# Fitting a nanobody to a relaxase domain

The surface this nanobody covers is made largely of loops, flanked by helices and short stretches of strand, and it mixes aromatic and aliphatic side chains with charged ones. It belongs to a relaxase/mobilization nuclease domain-containing protein from Limimaricola cinnabarinus.

Target sequence: MRAHNREVGDARQLTGYMYKSGAEPLGGSLYWRGRDDLTARLVRLGGGRPFLHITLSLPEGTRASDSVALRMIATELSHRGVDPHAIPWAAVRHTDRTCDHVHVGLTQATFLGRPVDLNLTCAQSHANDRKLRAIF

Starting nanobody: QVQLVESGGALVQPGGSLRLSCAASGFTISNAILRWYRQAPGKEREWVAGMSRIIGGSSYEDSVKGRFTISRDDARNTVYLQMNSLKPEDTAVYYCNVETEDDYWGQGTQVTVSS

Computed backbone of the complex, before any changes:
């Protein structure tokens, strides 16, 4: 699974990246109804920290079902030290082209607003000393 | 009509156990995001546990890990929190939160752990 990360300072900008090109809402650790609602929820949950935008390319071949895709995303977040139940995140699926890829938006805070440092520079990094101690 | 009703809160001694229930009516919990929160007097509400069939698994706040277990019974449309080895610091009002396209909260159930 290939991943690309960026920090995004503004929730509207983040959901703009996520909702480009006819995005299909997939799910996450929260529900929402459309881009504007997702933007509002991310503002409330953001804890005053920049958001993260992750683009993931899912395995080629058979298109994964929505439930399988969400479990793959949750597993990938766990490998990066992110508790997928404790950190607000949302995923949208893009169906343009033959690639199955998703855009994941995350806060750098828990659902209770406690700040976290999500170092997502390398998938499965073992040297990340900035793991989510605050979640637990 | 849509309801979440928590029950099972009680006064117990340290080391005791309780099982909280959260019964949903008017909607199904099958694909919902399930959470328990608690709020001690004079403190902010804190997350205790969460689970989701959609993303799989469950997780717990550090101070309750190994002592509390979140679970579900889809046939009874009910969420549970099994609380073992209770400590005085677990004293709080416990809230069930069930998120679908709408966000539902129960009224809370009081748990008091005291000699």
């Amino acid at each position: 699974m290939r991943a690309h990360n960026r920090e995004v300072g503004d929730a509207r900008q983040l959901t703009g990246y996520m909702y480009k090109s006819g995005a299909e809402p997939l799910g996450g650790s929260l529900y929402w109804r459309g881009r504007d609602d997702l933007t509002a929820r991310l503002v409330r949950l953001g804890g005053g920290r920049p958001f993260l935008h992750i683009t993931l390319s899912l395995p080629e071949g058979t298109r994964a079902s929505d439930s399988v895709a969400l479990r793959m995303i949750a597993t990938e977040l766990s490998h990066r030290g992110v508790d997928p139940h404790a950190i607000p995140w949302a995923a949208v699926r893009h169906t343009d082209r033959t690639c199955d890829h998703v855009h994941v938006g995350l806060t750098q805070a828990t659902f209770l607003g406690r700040p976290v440092d999500l170092n997502l520079t390398c998938a499965q990094s073992h040297a990340n000393d900035r793991k989510l101690r605050a979640i637990f | 009509q849509v309801q979440l009703v928590e029950s099972g809160g009680a006064l117990v001694q340290p080391g005791g156990s309780l099982r909280l229930s959260c019964a949903a009516s008017g909607f199904t919990i099958s694909n919902a995001i399930l959470r328990w929160y608690r709020q001690a007097p004079g403190k902010e509400r804190e997350w205790v546990a969460g689970m989701s069939r959609i993303i799989g698994g469950s997780s717990y706040e550090d101070s309750v890990k190994g002592r509390f277990t979140i679970s579900r019974d889809d046939a009874r449309n009910t969420v549970y929190l099994q609380m073992n080895s209770l400590k005085p610091e677990d004293t709080a009002v416990y809230y069930c939160n069930v998120e679908t396209e709408d966000d539902y909260w129960g009224q809370g159930t009081q748990v008091t752990v005291s000699s």

Every structure and every effect on binding described here comes from computation, with nothing measured by experiment. Residues are numbered sequentially along each chain, not by an antibody scheme. Each trial mutates the best nanobody so far, called the template, and is compared with it.

## Trial 1

What happens when CDR2 trades a glycine for serine and a serine for phenylalanine, in G56S/S59F?

Result: The pair is predicted to be damaging. In the template, the G56 backbone hydrogen-bonds to target H85, while S59 bonds to target D83 and rests against H85. Phenylalanine lacks the hydroxyl to partner D83, a plausible cost, but the variant cannot be placed reliably and neither mutation is tested alone.

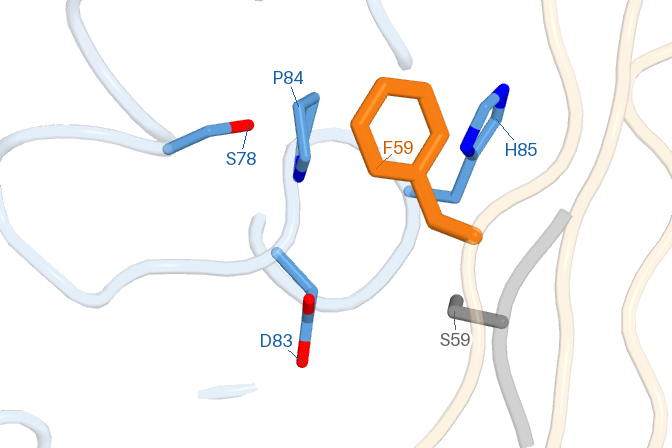
S59F near target S78, D83, P84 and H85, with the old side chain in gray, the new one in orange and target residues in blue. Here and below, any dashes link polar atoms that lie close in one sampled model; the text follows the consensus of the predictions, so the two can differ.

## Trial 2

Does leucine suit position 59 when a lysine also enters CDR2, in S52K/S59L?

Result: These mutations are expected to reduce affinity sharply. Both serines lie by target H85, though S52 only grazes it. The model yields no dependable complex, so crowding of H85 and loss of the bond to target D83 are only inferences.

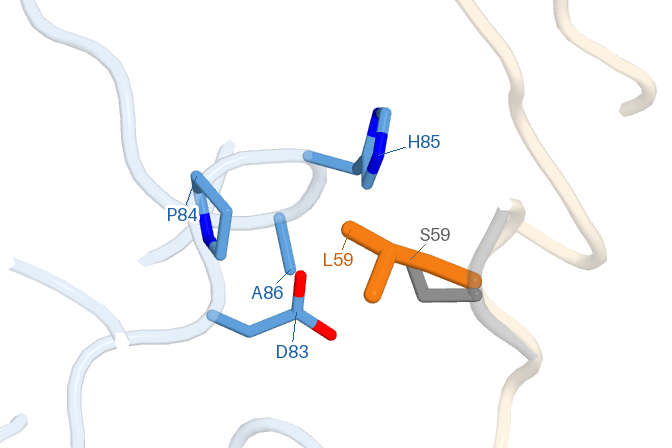
S59L, overlaid on the template's pose, with target D83, P84, H85 and A86.

## Trial 3

Can R53K, which swaps one positive CDR2 side chain for another, make a difference?

Result: It is computed to be favorable, and K53 enters the template. The arginine only brushes target R71, and the lysine holds no consistent contact, so the contacts do not explain the gain.

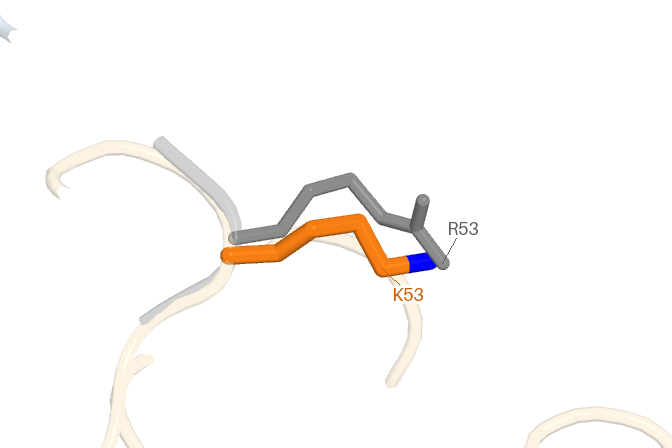
R53K, with no target residue near enough to draw.

## Trial 4

How does CDR2 respond when G56T/G57S gives two adjacent glycines small polar side chains?

Result: The change is predicted to be severely damaging. Both glycines hydrogen-bond to target H85 through their backbones, and the variant has no trustworthy pose. Glycine allows backbone angles that other residues resist, which this loop may need in order to reach H85.

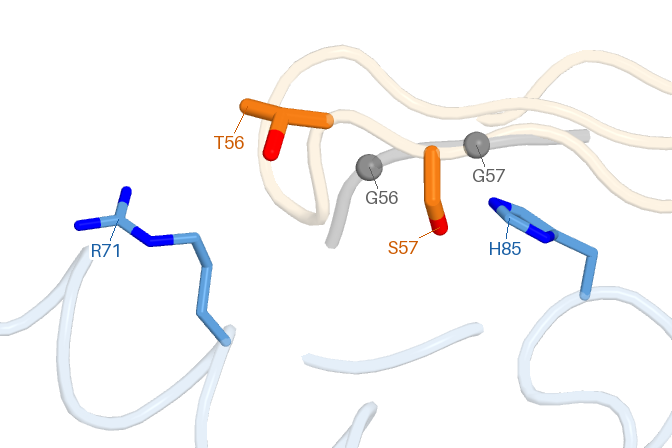
G56T and G57S beside target R71 and H85.

## Trial 5

What if all three CDRs receive hydrophobic side chains through N31F/I33L/G57Y/E99V?

Result: The set is computed to be highly unfavorable. In the template, the N31 and G57 backbones bond to target Y31 and H85 respectively, I33 lies against target S29, L30 and Y31, and E99 forms a salt bridge with target R41. With so much disturbed and the new pose uncertain, no single mutation can be blamed.

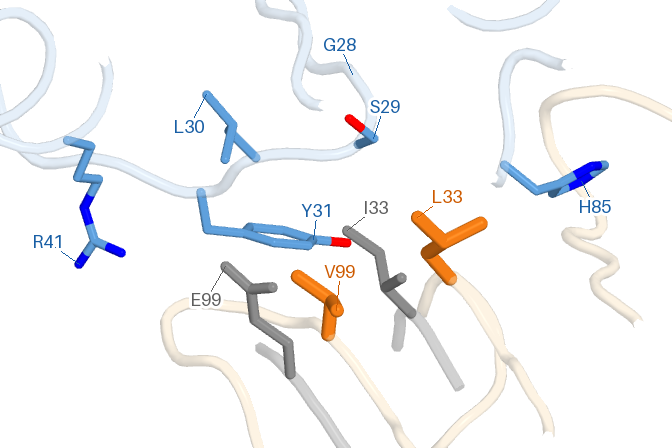
I33L and E99V among target G28, S29, L30, Y31, R41 and H85.

## Trial 6

What does E101L do by replacing a CDR3 glutamate with leucine?

Result: It is expected to enhance affinity and is carried forward. The glutamate scarcely reaches target Y31 and R33. Leucine settles against target Y31, W32 and R33, and its backbone hydrogen-bonds to target R41. Two aromatic rings and the hydrocarbon stem of an arginine probably suit a nonpolar partner better than a carboxylate.

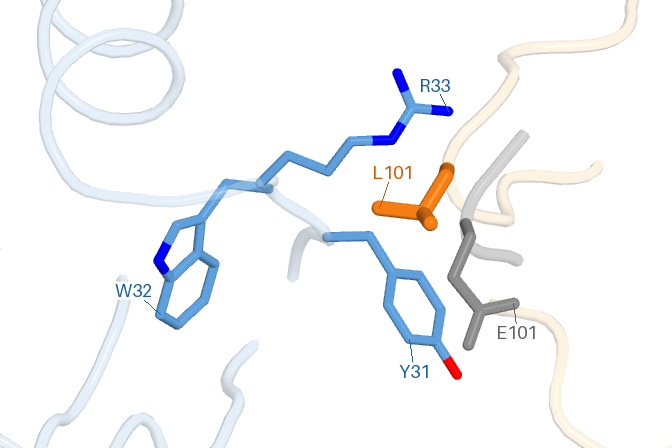
E101L with target Y31, W32 and R33.

## Trial 7

Does moving a side-chain branch matter, as I55L does in CDR2?

Result: A large drop in affinity is predicted. I55 nestles among target G28, P84, H85 and W89, whereas the leucine variant finds no convincing placement. The two residues match in size and are similarly hydrophobic, so shape seems to matter in this template.

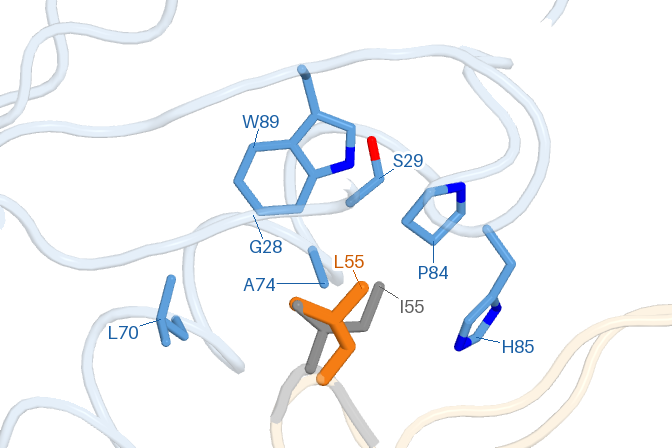
I55L amid target G28, A74, P84, H85, W89 and their neighbors.

## Trial 8

How does a second CDR3 leucine fare, introduced by T100L?

Result: This mutation is computed to be strongly unfavorable. T100 makes only glancing contact with target Y31, and the variant's binding mode is unresolved. The contacts offer no clear cause.

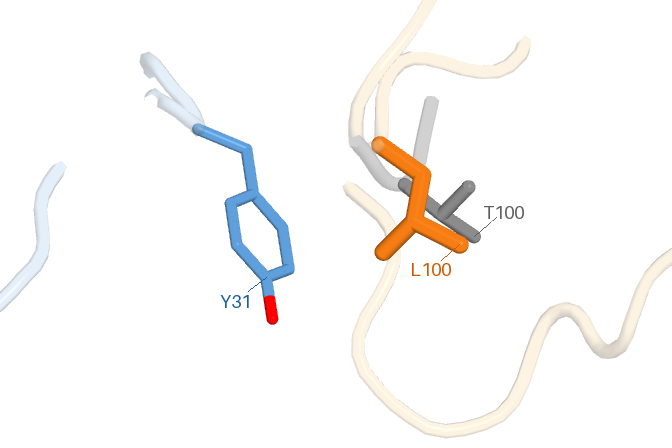
T100L next to target Y31.

## Trial 9

What happens when those two mutations join further changes in CDR2 and CDR3, as G50S/I55L/E99M/T100L?

Result: The combination is predicted to be advantageous, and all four join the template. S50 presses against target H85, which glycine hardly reached. L55 contacts target G28, A74 and W89, and L100 meets target Y31. M99 gives up glutamate's bonds to target R41 and Y31 to lie against the hydrophobic L45 and F111.

Elsewhere, binder R35 switches its hydrogen bond from the backbone of target S29 to that of H85, binder S59 gains a bond to H85, and binder I33 leaves target L30 and Y31. The interface appears to reseat, which may explain why two individually harmful mutations now fit.

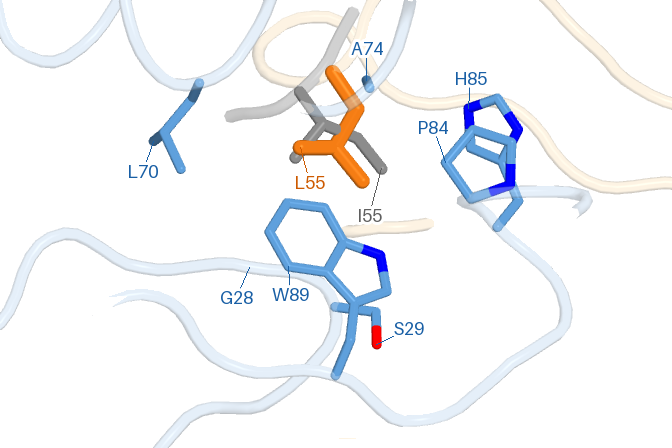
I55L with target G28, S29, L70, A74, P84, H85 and W89.

## Trial 10

What comes of the more flexible residues that N31G/L55M puts in CDR1 and CDR2?

Result: Affinity is expected to fall steeply. G31 keeps the backbone bond to target Y31, but M55 exchanges target G28 and A74 for S29, P84 and H85. Binder R35 returns to target S29, and both it and binder S59 lose their bonds to H85. This looks like a partial reversal of the reseating.

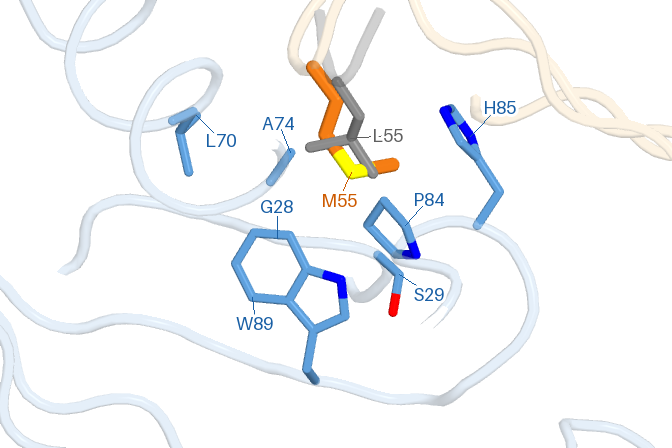
L55M surrounded by target residues including G28, S29, A74, P84, H85 and W89.

## Trial 11

How do leucine in CDR1 and isoleucine in CDR2 perform, in N31L/M51I?

Result: The pair is computed to be favorable and is kept. Neither position changes its contacts: L31 retains the backbone bond to target Y31, and I51 still only skims target H85. However, binder S52 and the G57 backbone gain hydrogen bonds to H85 as binder S59 loses its own. The benefit may therefore be indirect, through the way CDR2 sits.

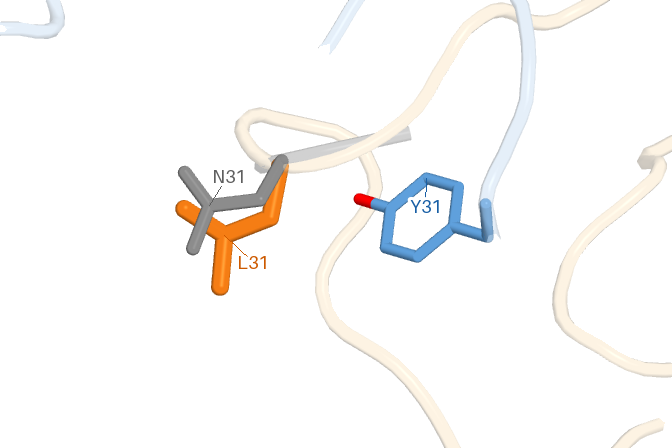
N31L beside target Y31.

## Trial 12

Does an aromatic ring in CDR3, from L101F, change anything?

Result: It is predicted to be tolerated, with essentially no change, so the template keeps leucine. Phenylalanine covers the same target Y31, W32 and R33 and preserves the backbone bond to R41, although binder G57 loses its bond to target H85. Either side chain seems to satisfy this patch.

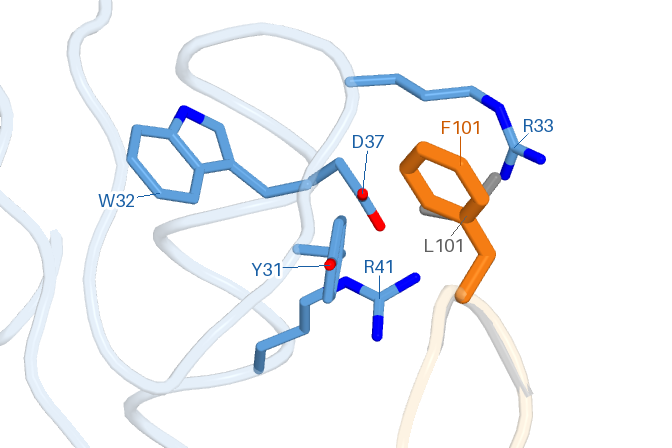
L101F with target Y31, W32, R33, D37 and R41.

## Trial 13

What about a larger ring there, paired with methionine in CDR2, as L55M/L101W?

Result: Together they are expected to reduce affinity greatly. W101 stays on target Y31 but loses W32 and R33, while M55 trades target G28 for H85. Binder L31, R35 and S52 all lose hydrogen bonds. Tryptophan may be too bulky, but L55M also appears in the setback of trial 10 and could be responsible.

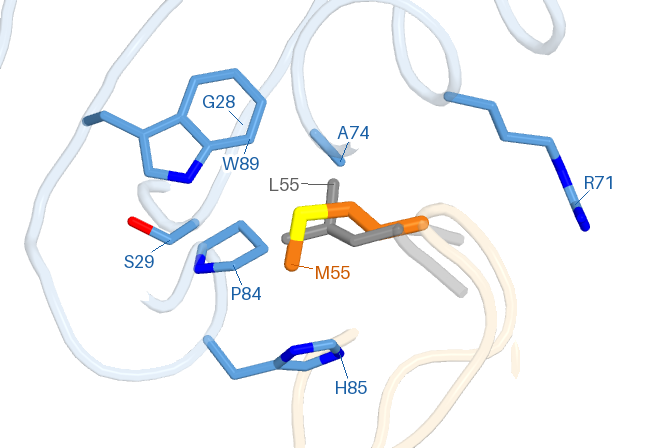
L55M near target G28, S29, R71, A74, P84, H85 and W89.

## Trial 14

What is the effect of stiffening CDR3 with L101P?

Result: Proline is predicted to be very damaging. It retains target Y31 and the backbone bond to R41 but no longer reaches W32 or R33, which suggests that covering the whole patch matters. Farther away, binder E44 loses a salt bridge to target R114, and binder S52 and I54 lose bonds to target H85 and R71.

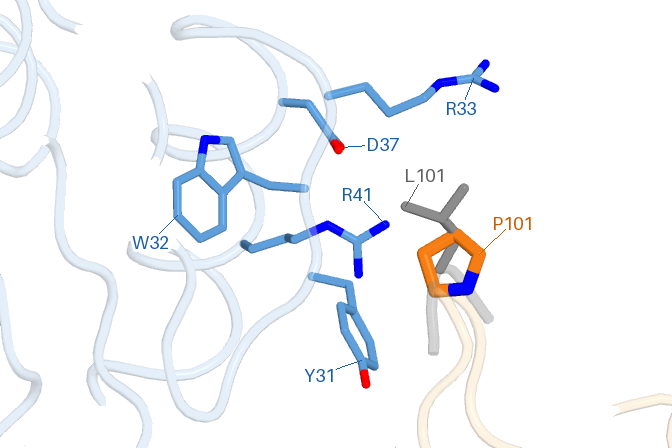
L101P alongside target Y31, W32, R33, D37 and R41.

## Trial 15

What if S50G/L100T restores one starting residue each in CDR2 and CDR3?

Result: The reversal is computed to be markedly unfavorable. It removes side chains that rest on target H85 and Y31, and no credible complex emerges. At least one of S50 and L100 appears important to the current template.

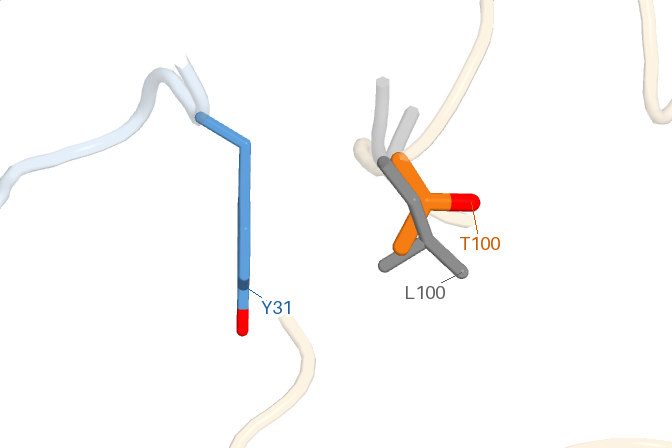
L100T, superimposed on the template's pose, next to target Y31.

## Trial 16

How do aromatic residues compare with aliphatic ones in CDR1 and CDR2, in I33W/L55F?

Result: A major loss of affinity is expected. Binder I33 lies against target S29, and L55 fits among target G28, A74, P84 and W89. The rings may overfill these spaces, though the variant's pose is too uncertain to show it.

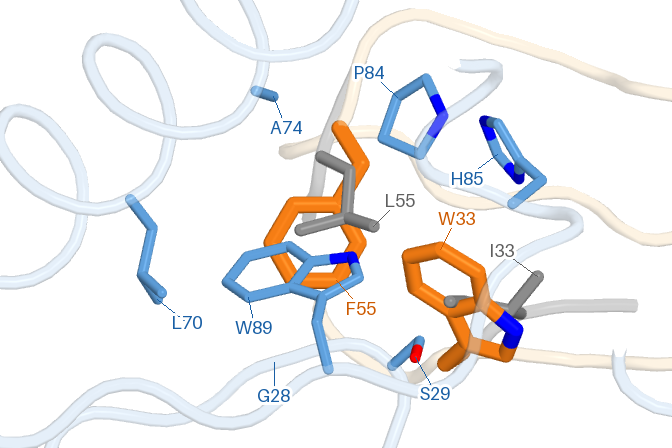
I33W and L55F with target residues including G28, S29, A74, P84 and W89.

## Trial 17

What follows from two conservative CDR2 mutations, I51L/S52N?

Result: They are predicted to be highly damaging. L51 has no stable contact, and N52 bonds to the backbone of target G28 where serine bonded to H85. Binder R35 moves from target H85 to S29, and binder L31 and K53 lose backbone bonds. The longer asparagine may draw the loop out of position, but its effect is not isolated.

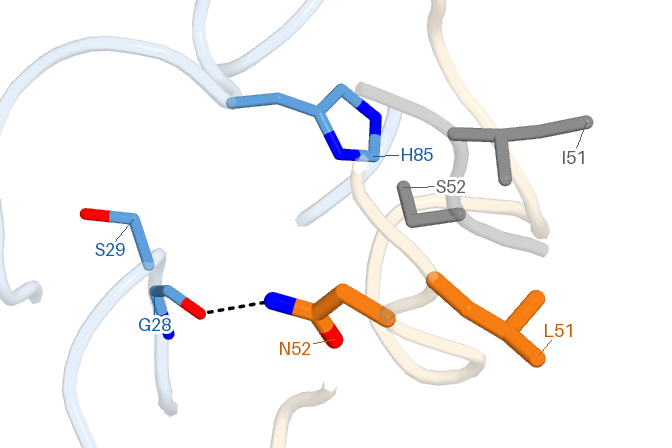
I51L and S52N by target G28, S29 and H85.

## Trial 18

How does the design respond when S50P/I51S/S52A/L100F rewrites three consecutive CDR2 residues and adds a ring to CDR3?

Result: The computed effect is strongly unfavorable. The mutations remove two serines that engage target H85 and enlarge the side chain facing target Y31. Proline could also distort the backbone, but without a reliable pose the causes cannot be separated.

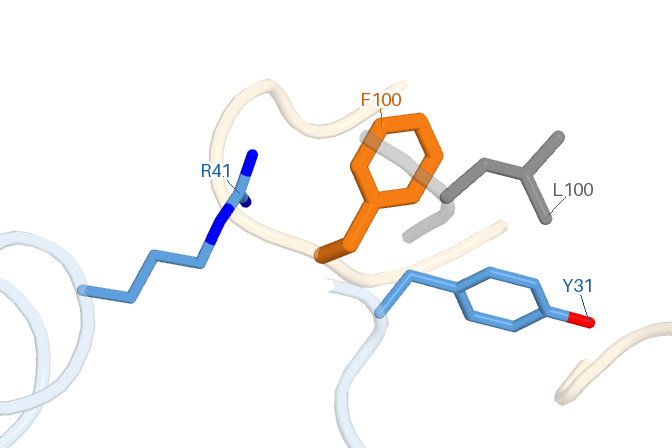
L100F, laid over the template's pose, with target Y31 and R41.

## What the target wants from a binder

The best design is the template from trial 11, which carries N31L/G50S/M51I/R53K/I55L/E99M/T100L/E101L. It is predicted to bind far better than the starting nanobody, and its interface is modelled with confidence.

Final nanobody: QVQLVESGGALVQPGGSLRLSCAASGFTISLAILRWYRQAPGKEREWVASISKILGGSSYEDSVKGRFTISRDDARNTVYLQMNSLKPEDTAVYYCNVMLLDDYWGQGTQVTVSS

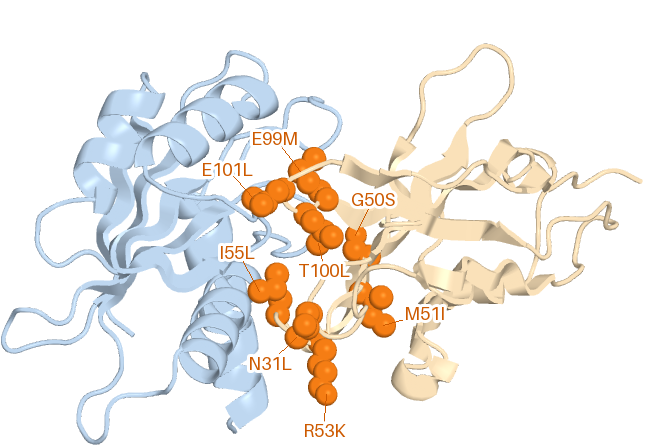
The final complex, with the target in pale blue, the binder in pale orange and side chains that differ from the start as orange spheres.

Around target H85, the predictions favor small CDR2 residues: serines at 50 and 52, glycines at 56 and 57, and a serine at 59 to bond with target D83. Binder R35 holds the H85 backbone, while the backbones of binder K53 and I54 hold target R71. In the framework, Y37 meets target L112 and E44 pairs with target R114.

At the main packing sites they favor medium-sized hydrophobic side chains: I33 on target S29, L55 against target A74 and W89, M99 on target L45 and F111, and L100 on target Y31. Position 101 does best with leucine or phenylalanine spanning target Y31, W32 and R33. The leucines at 55 and 100 are favored only as part of the set that includes S50 and M99.

The predictions argue against proline at 101. Less directly, because these mutations come in combinations, they also disfavor replacing the glycines at 56 and 57, enlarging the serines at 52 and 59, methionine or phenylalanine at 55, and tryptophan at 33 or 101.